# Side-chain edits in a nanobody designed against acyl carrier protein

The target was an acyl carrier protein from Pseudomonadota, one of a family of small helical proteins that carry acyl chains during biosynthesis. The site lay across several helices and their adjoining loops. All structures and binding outcomes described here were computed, and none was measured.

Target sequence: MRNDNGDMPSKDQVIETVLDILVRITGLDEREQLSGATNPAKDLHVDTDDLSVFIAEVERHFHIDAPQVEWFGIDGTIESVSSLVLRHLSK

Starting nanobody: QVQLVESGGGLVQAGGSLRLSCAASGFTFSDYVEWWYRQAPGKEREWVAAIDSKTGEIWYADSVKGRFTISRDNAKNTVYLQMNSLKPEDTAVYYCNVKNLDNGYFGDMYWGQGTQVTVSA

Here is the predicted structure of the unmutated complex.
Amino acid sequence: MRNDNGDMPSKDQVIETVLDILVRITGLDEREQLSGATNPAKDLHVDTDDLSVFIAEVERHFHIDAPQVEWFGIDGTIESVSSLVLRHLSK
Amino acid sequence: QVQLVESGGGLVQAGGSLRLSCAASGFTFSDYVEWWYRQAPGKEREWVAAIDSKTGEIWYADSVKGRFTISRDNAKNTVYLQMNSLKPEDTAVYYCNVKNLDNGYFGDMYWGQGTQVTVSA
Repeated sequence: MRNDNGDMPSKDQVIETVLDILVRITGLDEREQLSGATNPAKDLHVDTDDLSVFIAEVERHFHIDAPQVEWFGIDGTIESVSSLVLRHLSK
Repeated sequence: QVQLVESGGGLVQAGGSLRLSCAASGFTFSDYVEWWYRQAPGKEREWVAAIDSKTGEIWYADSVKGRFTISRDNAKNTVYLQMNSLKPEDTAVYYCNVKNLDNGYFGDMYWGQGTQVTVSA
């Protein structure tokens, strides 16, 4: 999926979008303190059900369908989620 | 104290074969994925094969499908990567990894120290 200008989004743009999705799904109040380094499970204690919804919403938003194994293989930071997204957009 | 110890790396000519082993200990996870990753100089680390401990499901990256085989010996708590038809582009440090899924997709990853595989033209 390309951004509104038809260009591939930058990693920073993807990170911001992924963080916005996380906040929408979880209802967290502290958007400004979140970053690519944030791990929703470890740092914010987001439960497994909300993490599953988060993954589904990321895939829906970016129109990607990543194999389950690739989701198993990330370290859980927003940066790693965003890198996964970018890999699937560029293919 | 999770411990993963890779072995079996070495120098081999293109077209040759190697078998890597990863001996695992120090954890009692009930649901986990065991992985082989590789990292060539100047490139990002990439997964090449994985096996789910609970379901037995196996995955391969497209670049190795049909040439590499992951398998597991439960009695020895050891994962293998049989690498056939090796190409120079397979040259990398190969890492064993365990991803704990007891806490879902965003669980902890544990890495071995790696074993060098060098494939000469």

Residues are numbered sequentially along each chain, without an antibody numbering scheme, and every edit was in the binder. Each mutant was built on and compared with the reference, the best design up to that point.

## The face around target F72 and the edge near target T48

When W35S, W59M, K99W and L101M were introduced together, the predicted verdict for binding was severe impairment. All four original residues had met target F72: W35 (CDR1), W59 (CDR2) and L101 (CDR3) by packing, and K99 (CDR3) through a backbone hydrogen bond. The mutant could not be placed reliably on the target. Losing two broad aromatic rings and a lysine donor plausibly dismantled this face, although no single edit could be blamed.

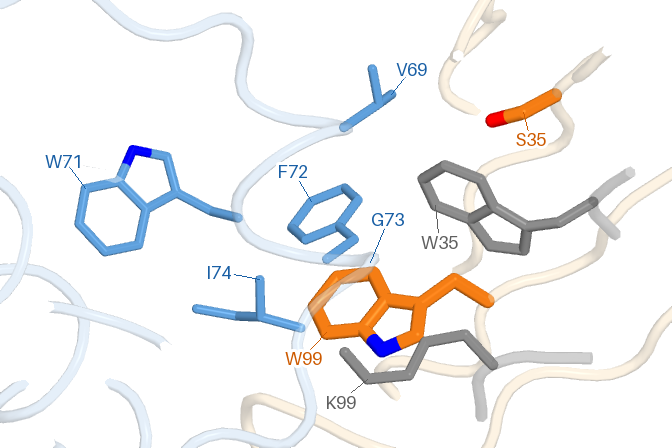
K99W and W35S with target V69, F72, G73 and I74, showing old side chains in gray, new ones in orange and target residues in blue. Here and below, any dashes link polar atoms that lie close in one sampled model; the discussion ignores those that don't recur across predictions.

Incorporating N103Y in CDR3 raised the predicted affinity, and this mutant became the reference. Both asparagine and tyrosine only grazed target T48, so the contacts did not explain the gain.

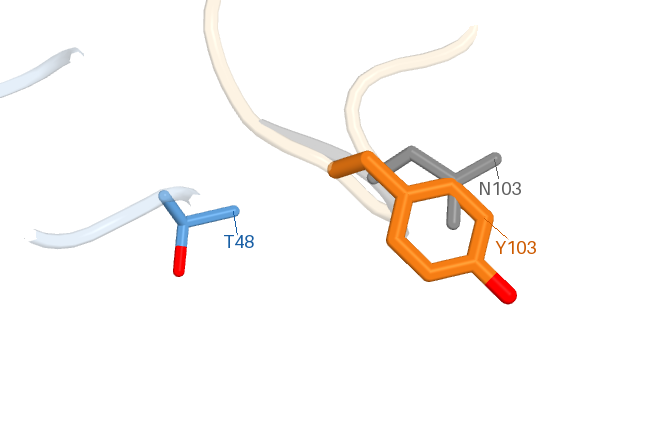
N103Y with target T48.

When D52R was applied to CDR2, modelled binding went up, and the edit was carried forward. The aspartate had hardly reached target F72, whereas the arginine packed against it. A longer side chain probably covered the ring better than a short carboxylate could.

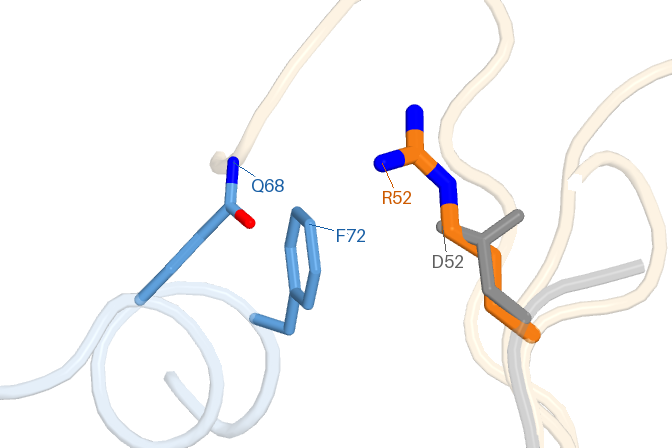
D52R with target Q68 and F72.

## The CDR3 aromatic pair and its surroundings

The Y105W mutant's computed affinity was far lower than that of the reference. Y105, in CDR3, had packed against target I55, Q68, W71 and F72 and hydrogen-bonded to Q68. Tryptophan retained the hydrophobic partners but lost Q68 altogether, suggesting that aromatic bulk could not replace a well-placed hydroxyl.

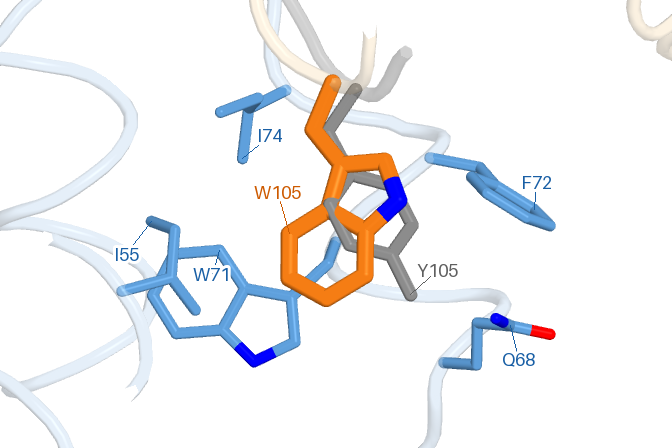
Y105W with target I55, Q68, W71 and F72.

Making R52D, K99R, Y103I and Y105F together sent predicted binding sharply down. Binder D52 no longer held target F72, and F105, lacking the hydroxyl, lost target Q68. R99 kept the hydrogen bond to the backbone of target I74 but lost that to F72. New hydrogen bonds, including one from the I103 backbone to target T48, evidently did not compensate.

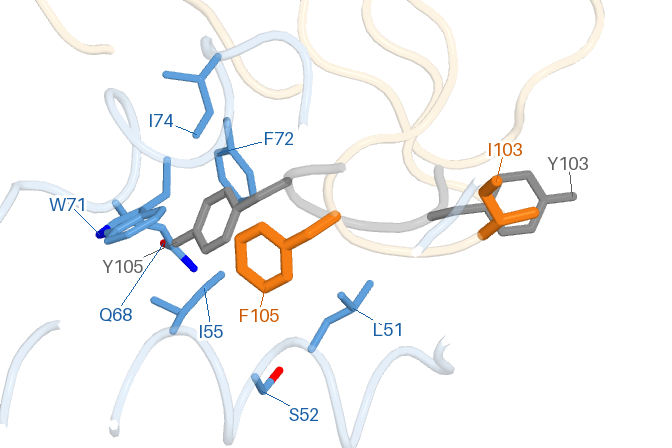
Y105F and Y103I with target L51, I55, Q68, W71 and F72.

Carrying R52Y, Y105R, F106L and D108T, the binder was predicted to bind far worse than the reference. Y52 still packed on target F72, but R105 lost target Q68 and T108 gave up the salt bridge to target K42. F106 had occupied a hydrophobic pocket formed by target P40, L51, F54, I55, I74, G76 and V81. The smaller leucine touched W71 but missed L51 and V81, perhaps underfilling that pocket.

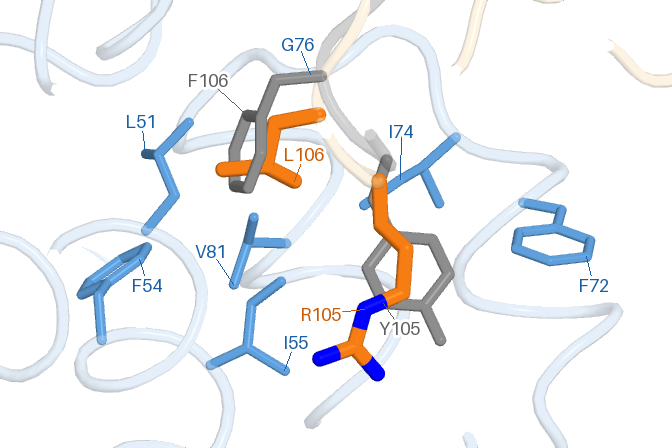
F106L and Y105R with target L51, F54, I55, F72 and V81.

With L101M, Y105F, F106Y and M109K introduced, the computed verdict was a large impairment. Y106 touched only target A41, L51 and G76, as might happen if the greasy pocket rejected its hydroxyl, and F105 again lacked target Q68. M101 stayed on target F72, and K109 added a hydrogen bond to the backbone of target G73. The individual effects could not be separated.

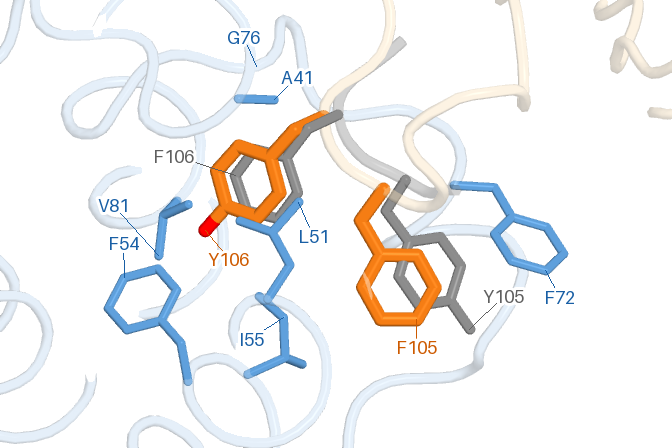
F106Y and Y105F with target A41, L51, F54, I55 and F72.

Incorporating R52Y alone left the predicted affinity about the same, and the reference kept its arginine. Tyrosine packed against target F72 as arginine had, which suggested that reach and packing surface mattered more here than positive charge.

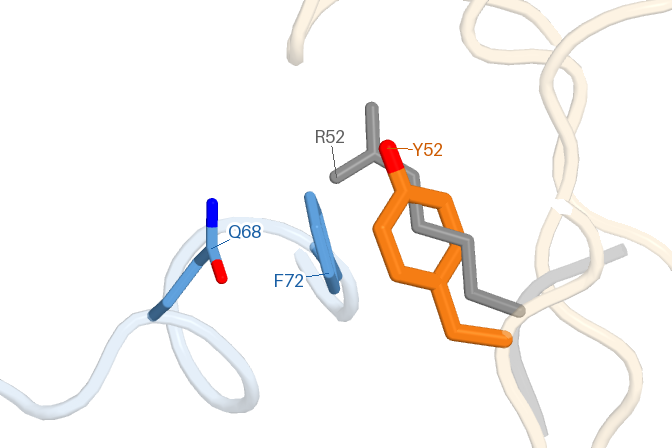
R52Y with target Q68 and F72.

When R52N, Y105G, D108Y and M109R were applied, modelled binding fell steeply. The short N52 lost target F72, and glycine removed the ring at binder position 105, leaving only glancing contacts. Y108 packed on target K42 without a salt bridge, while R109 formed one with target D75. That new charge pair apparently could not offset the lost packing.

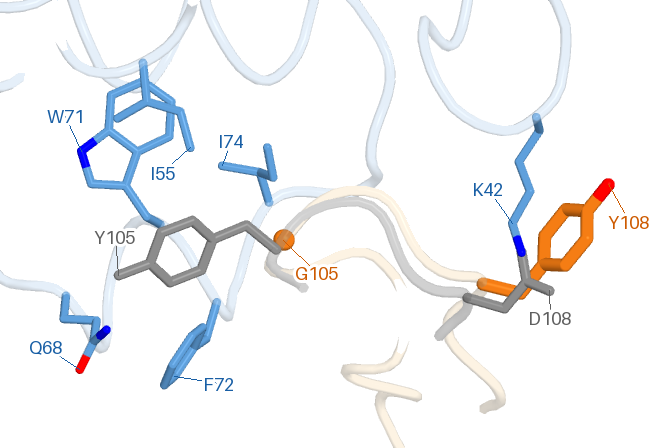
Y105G and D108Y with target K42, I55, Q68, W71 and F72.

## The side of the interface near target A41 and K42

The D102T mutant's expected affinity was about equal to that of the reference, which was retained. Neither side chain at this CDR3 position made a lasting contact with the target, consistent with the lack of effect.

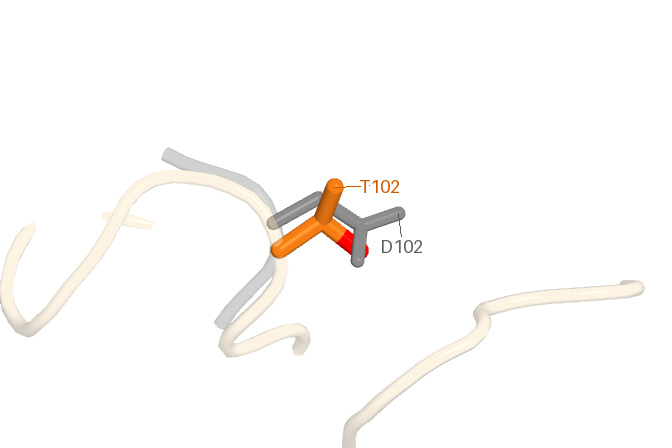
D102T, with no target residue close enough to be drawn.

Making D108P in CDR3 left predicted binding where it was, and the edit was not adopted. The aspartate had packed against target K42 and formed a salt bridge with it, and proline did neither. The charge pair therefore seemed dispensable, as is common where water competes for both partners.

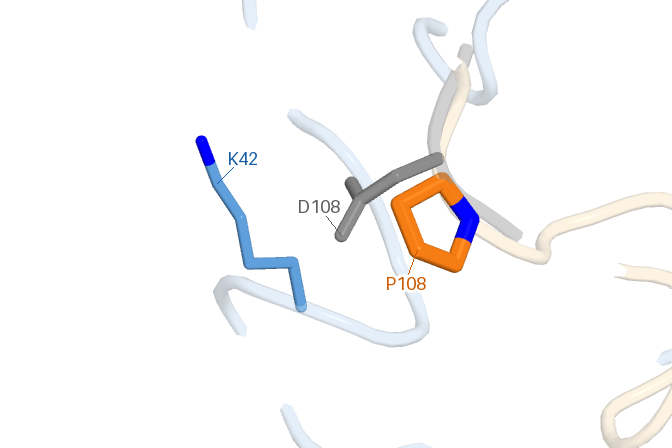
D108P with target K42.

Carrying F106R, the binder was computed to bind far worse than the reference. The arginine abandoned the hydrophobic pocket, instead packing on target A41 and hydrogen-bonding to its backbone. The pose shifted, and binder W59, K99 and Y105 lost contacts with target F72, I74 and Q68, respectively. Burying a charge is costly, and the phenyl ring appeared to have anchored the wider interface.

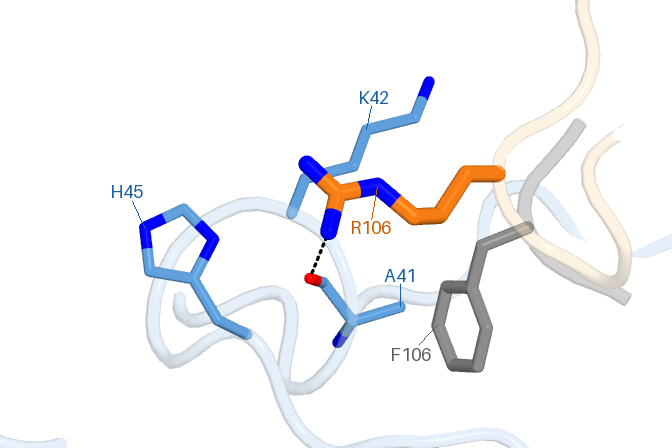
F106R with target A41, K42 and H45, the old binder being laid onto the new pose.

When K54E, N100E, D102T and D108T were introduced, the predicted verdict was improvement, and all four entered the new reference. Binder positions 54 (CDR2) and 100 (CDR3) had no stable target contact before or after. T102 brushed target T48, and T108 replaced the salt bridge to target K42 with a hydrogen bond. Binder Y103 and Y105 gained packing on target A41 and I74, respectively. CDR3 may have settled more closely, but no one edit could be credited.

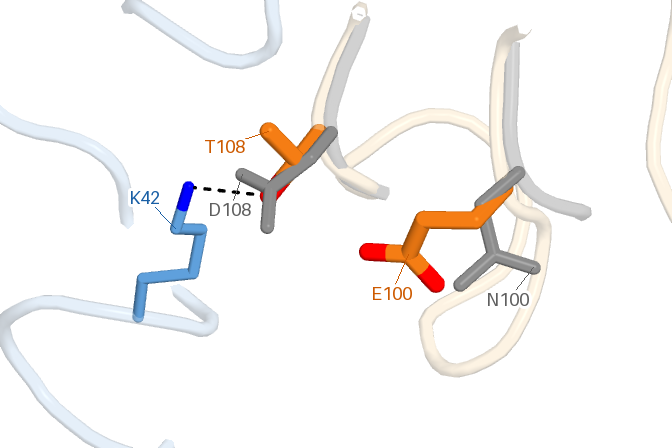
D108T and N100E with target K42.

Incorporating T102N did not appreciably alter the computed affinity, so threonine stayed. Both small polar side chains merely skimmed target T48, again suggesting a tolerant position.

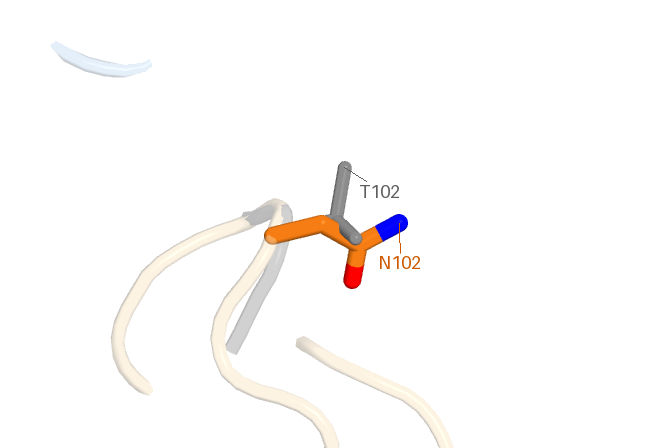
T102N, with no target residue close enough to be drawn.

## The middle of CDR3 and its neighbours

When Y105H was applied, modelled binding went down. Histidine preserved the packing on target I55, W71, F72 and I74 and gained a hydrogen bond to the F72 backbone, but it lost Q68. The penalty was milder than with tryptophan, perhaps because the smaller ring fitted more easily and found another polar partner.

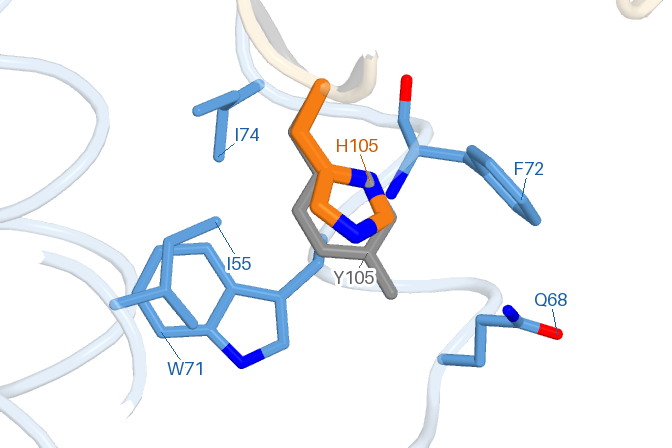
Y105H with target I55, Q68, W71, F72 and I74.

The L101M mutant's predicted affinity was lower than that of the reference. Methionine packed on target F72 just as leucine had, so the contacts offered no explanation. Its more flexible, unbranched chain may have been costlier to hold in place.

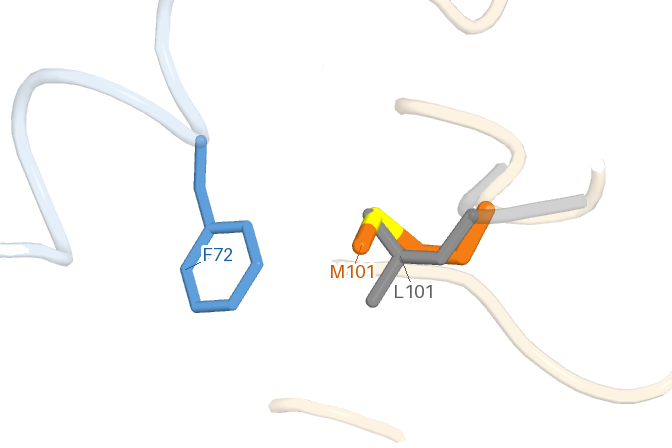
L101M with target F72.

Making Y103E lowered predicted binding. The tyrosine had packed on target A41, whereas glutamate found no steady partner. The pose also moved: binder W59 lost its packing on target F72, and K99 and Y105 lost hydrogen bonds to target I74 and Q68. New polar contacts, including a salt bridge from framework E44 to target K11, did not make up the difference. The ring may have helped to orient the loop.

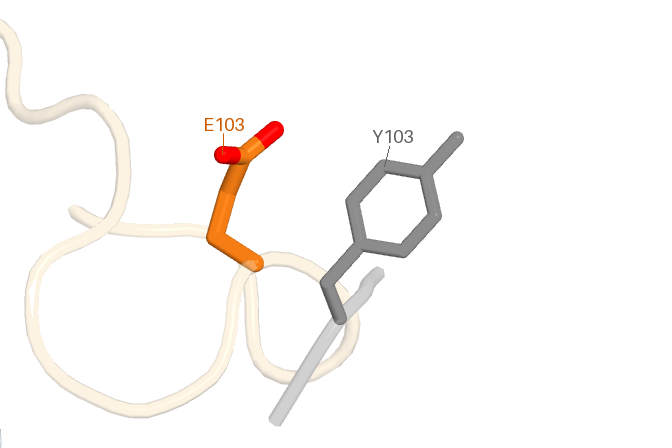
Y103E, with the old binder laid onto the new pose and no target residue close enough to be drawn.

Carrying L101I, the binder was expected to bind much like the reference, which stayed unchanged. Isoleucine maintained the packing on target F72, although binder Y103 and Y105 slipped off target A41 and I74. Set beside the methionine result, this suggested a preference for a branched aliphatic side chain.

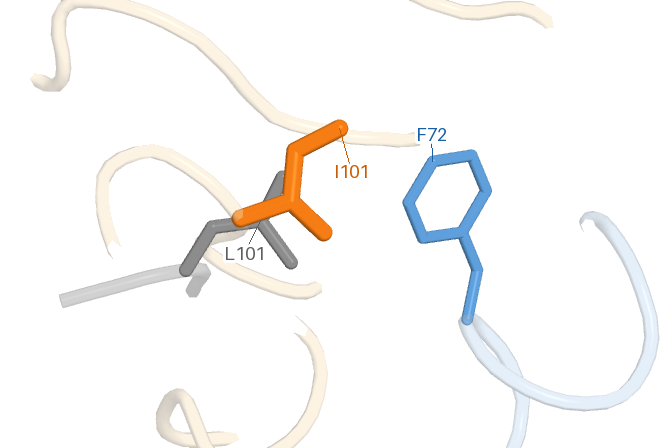
L101I with target F72.

With V33E, R52A, Y105N and G107Y introduced, the computed verdict was severe impairment, and no dependable pose emerged. Binder V33 (CDR1), R52 and Y105 had all packed on target F72, while G107 had lain just within reach of target D75. Adding a charge beside F72, shortening two side chains and replacing a loop glycine could each have contributed.

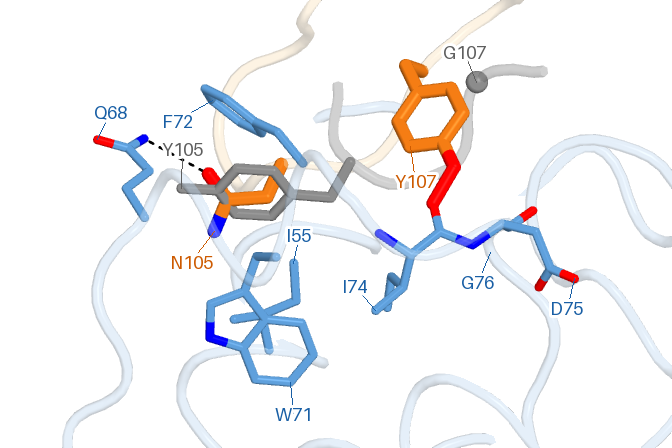
Y105N and G107Y with target I55, Q68, W71, F72 and D75.

## The final interface and what the target favors

The best design overall carried D52R, K54E, N100E, D102T, N103Y and D108T. It was predicted to bind far better than the starting nanobody, with a confidently modelled interface.

Final sequence: QVQLVESGGGLVQAGGSLRLSCAASGFTFSDYVEWWYRQAPGKEREWVAAIRSETGEIWYADSVKGRFTISRDNAKNTVYLQMNSLKPEDTAVYYCNVKELTYGYFGTMYWGQGTQVTVSA

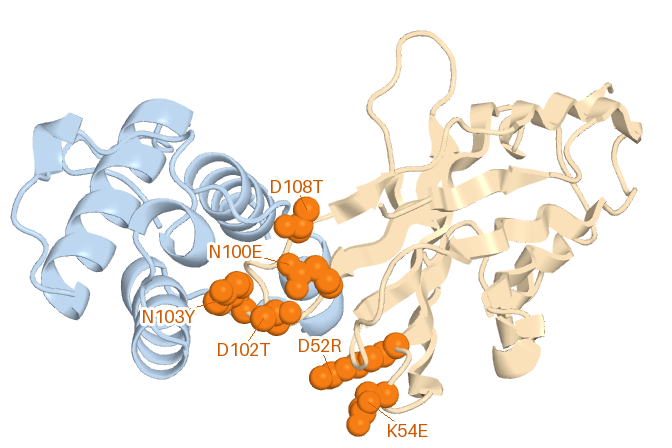
The whole final complex, with the target in pale blue, the binder in pale orange and side chains that differ from the start as orange spheres.

The predictions favored an interface built on two adjacent aromatic residues in CDR3. Phenylalanine suited binder position 106, filling the pocket lined by target P40, L51, F54, I55, I74 and V81. Tyrosine suited position 105, combining packing on target I55, W71 and F72 with a hydrogen bond to Q68. Every mutant that altered either residue fared worse, although only arginine at 106 and tryptophan and histidine at 105 were tested alone.

Around target F72, the models favored a long or aromatic side chain at binder position 52 (arginine or tyrosine) and a branched aliphatic one at 101 (leucine or isoleucine). Binder V33, W35, W59 and the backbone-binding K99 completed this face, but were changed only in combinations. At the edge, tyrosine was preferred at binder position 103, while 102 accepted small polar residues and 108 did not need its salt bridge to target K42.

The predictions argued against a charge in the hydrophobic pocket, loss of the hydrogen bond to target Q68, stripping side chains from around target F72, and placing methionine at binder position 101 or glutamate at 103.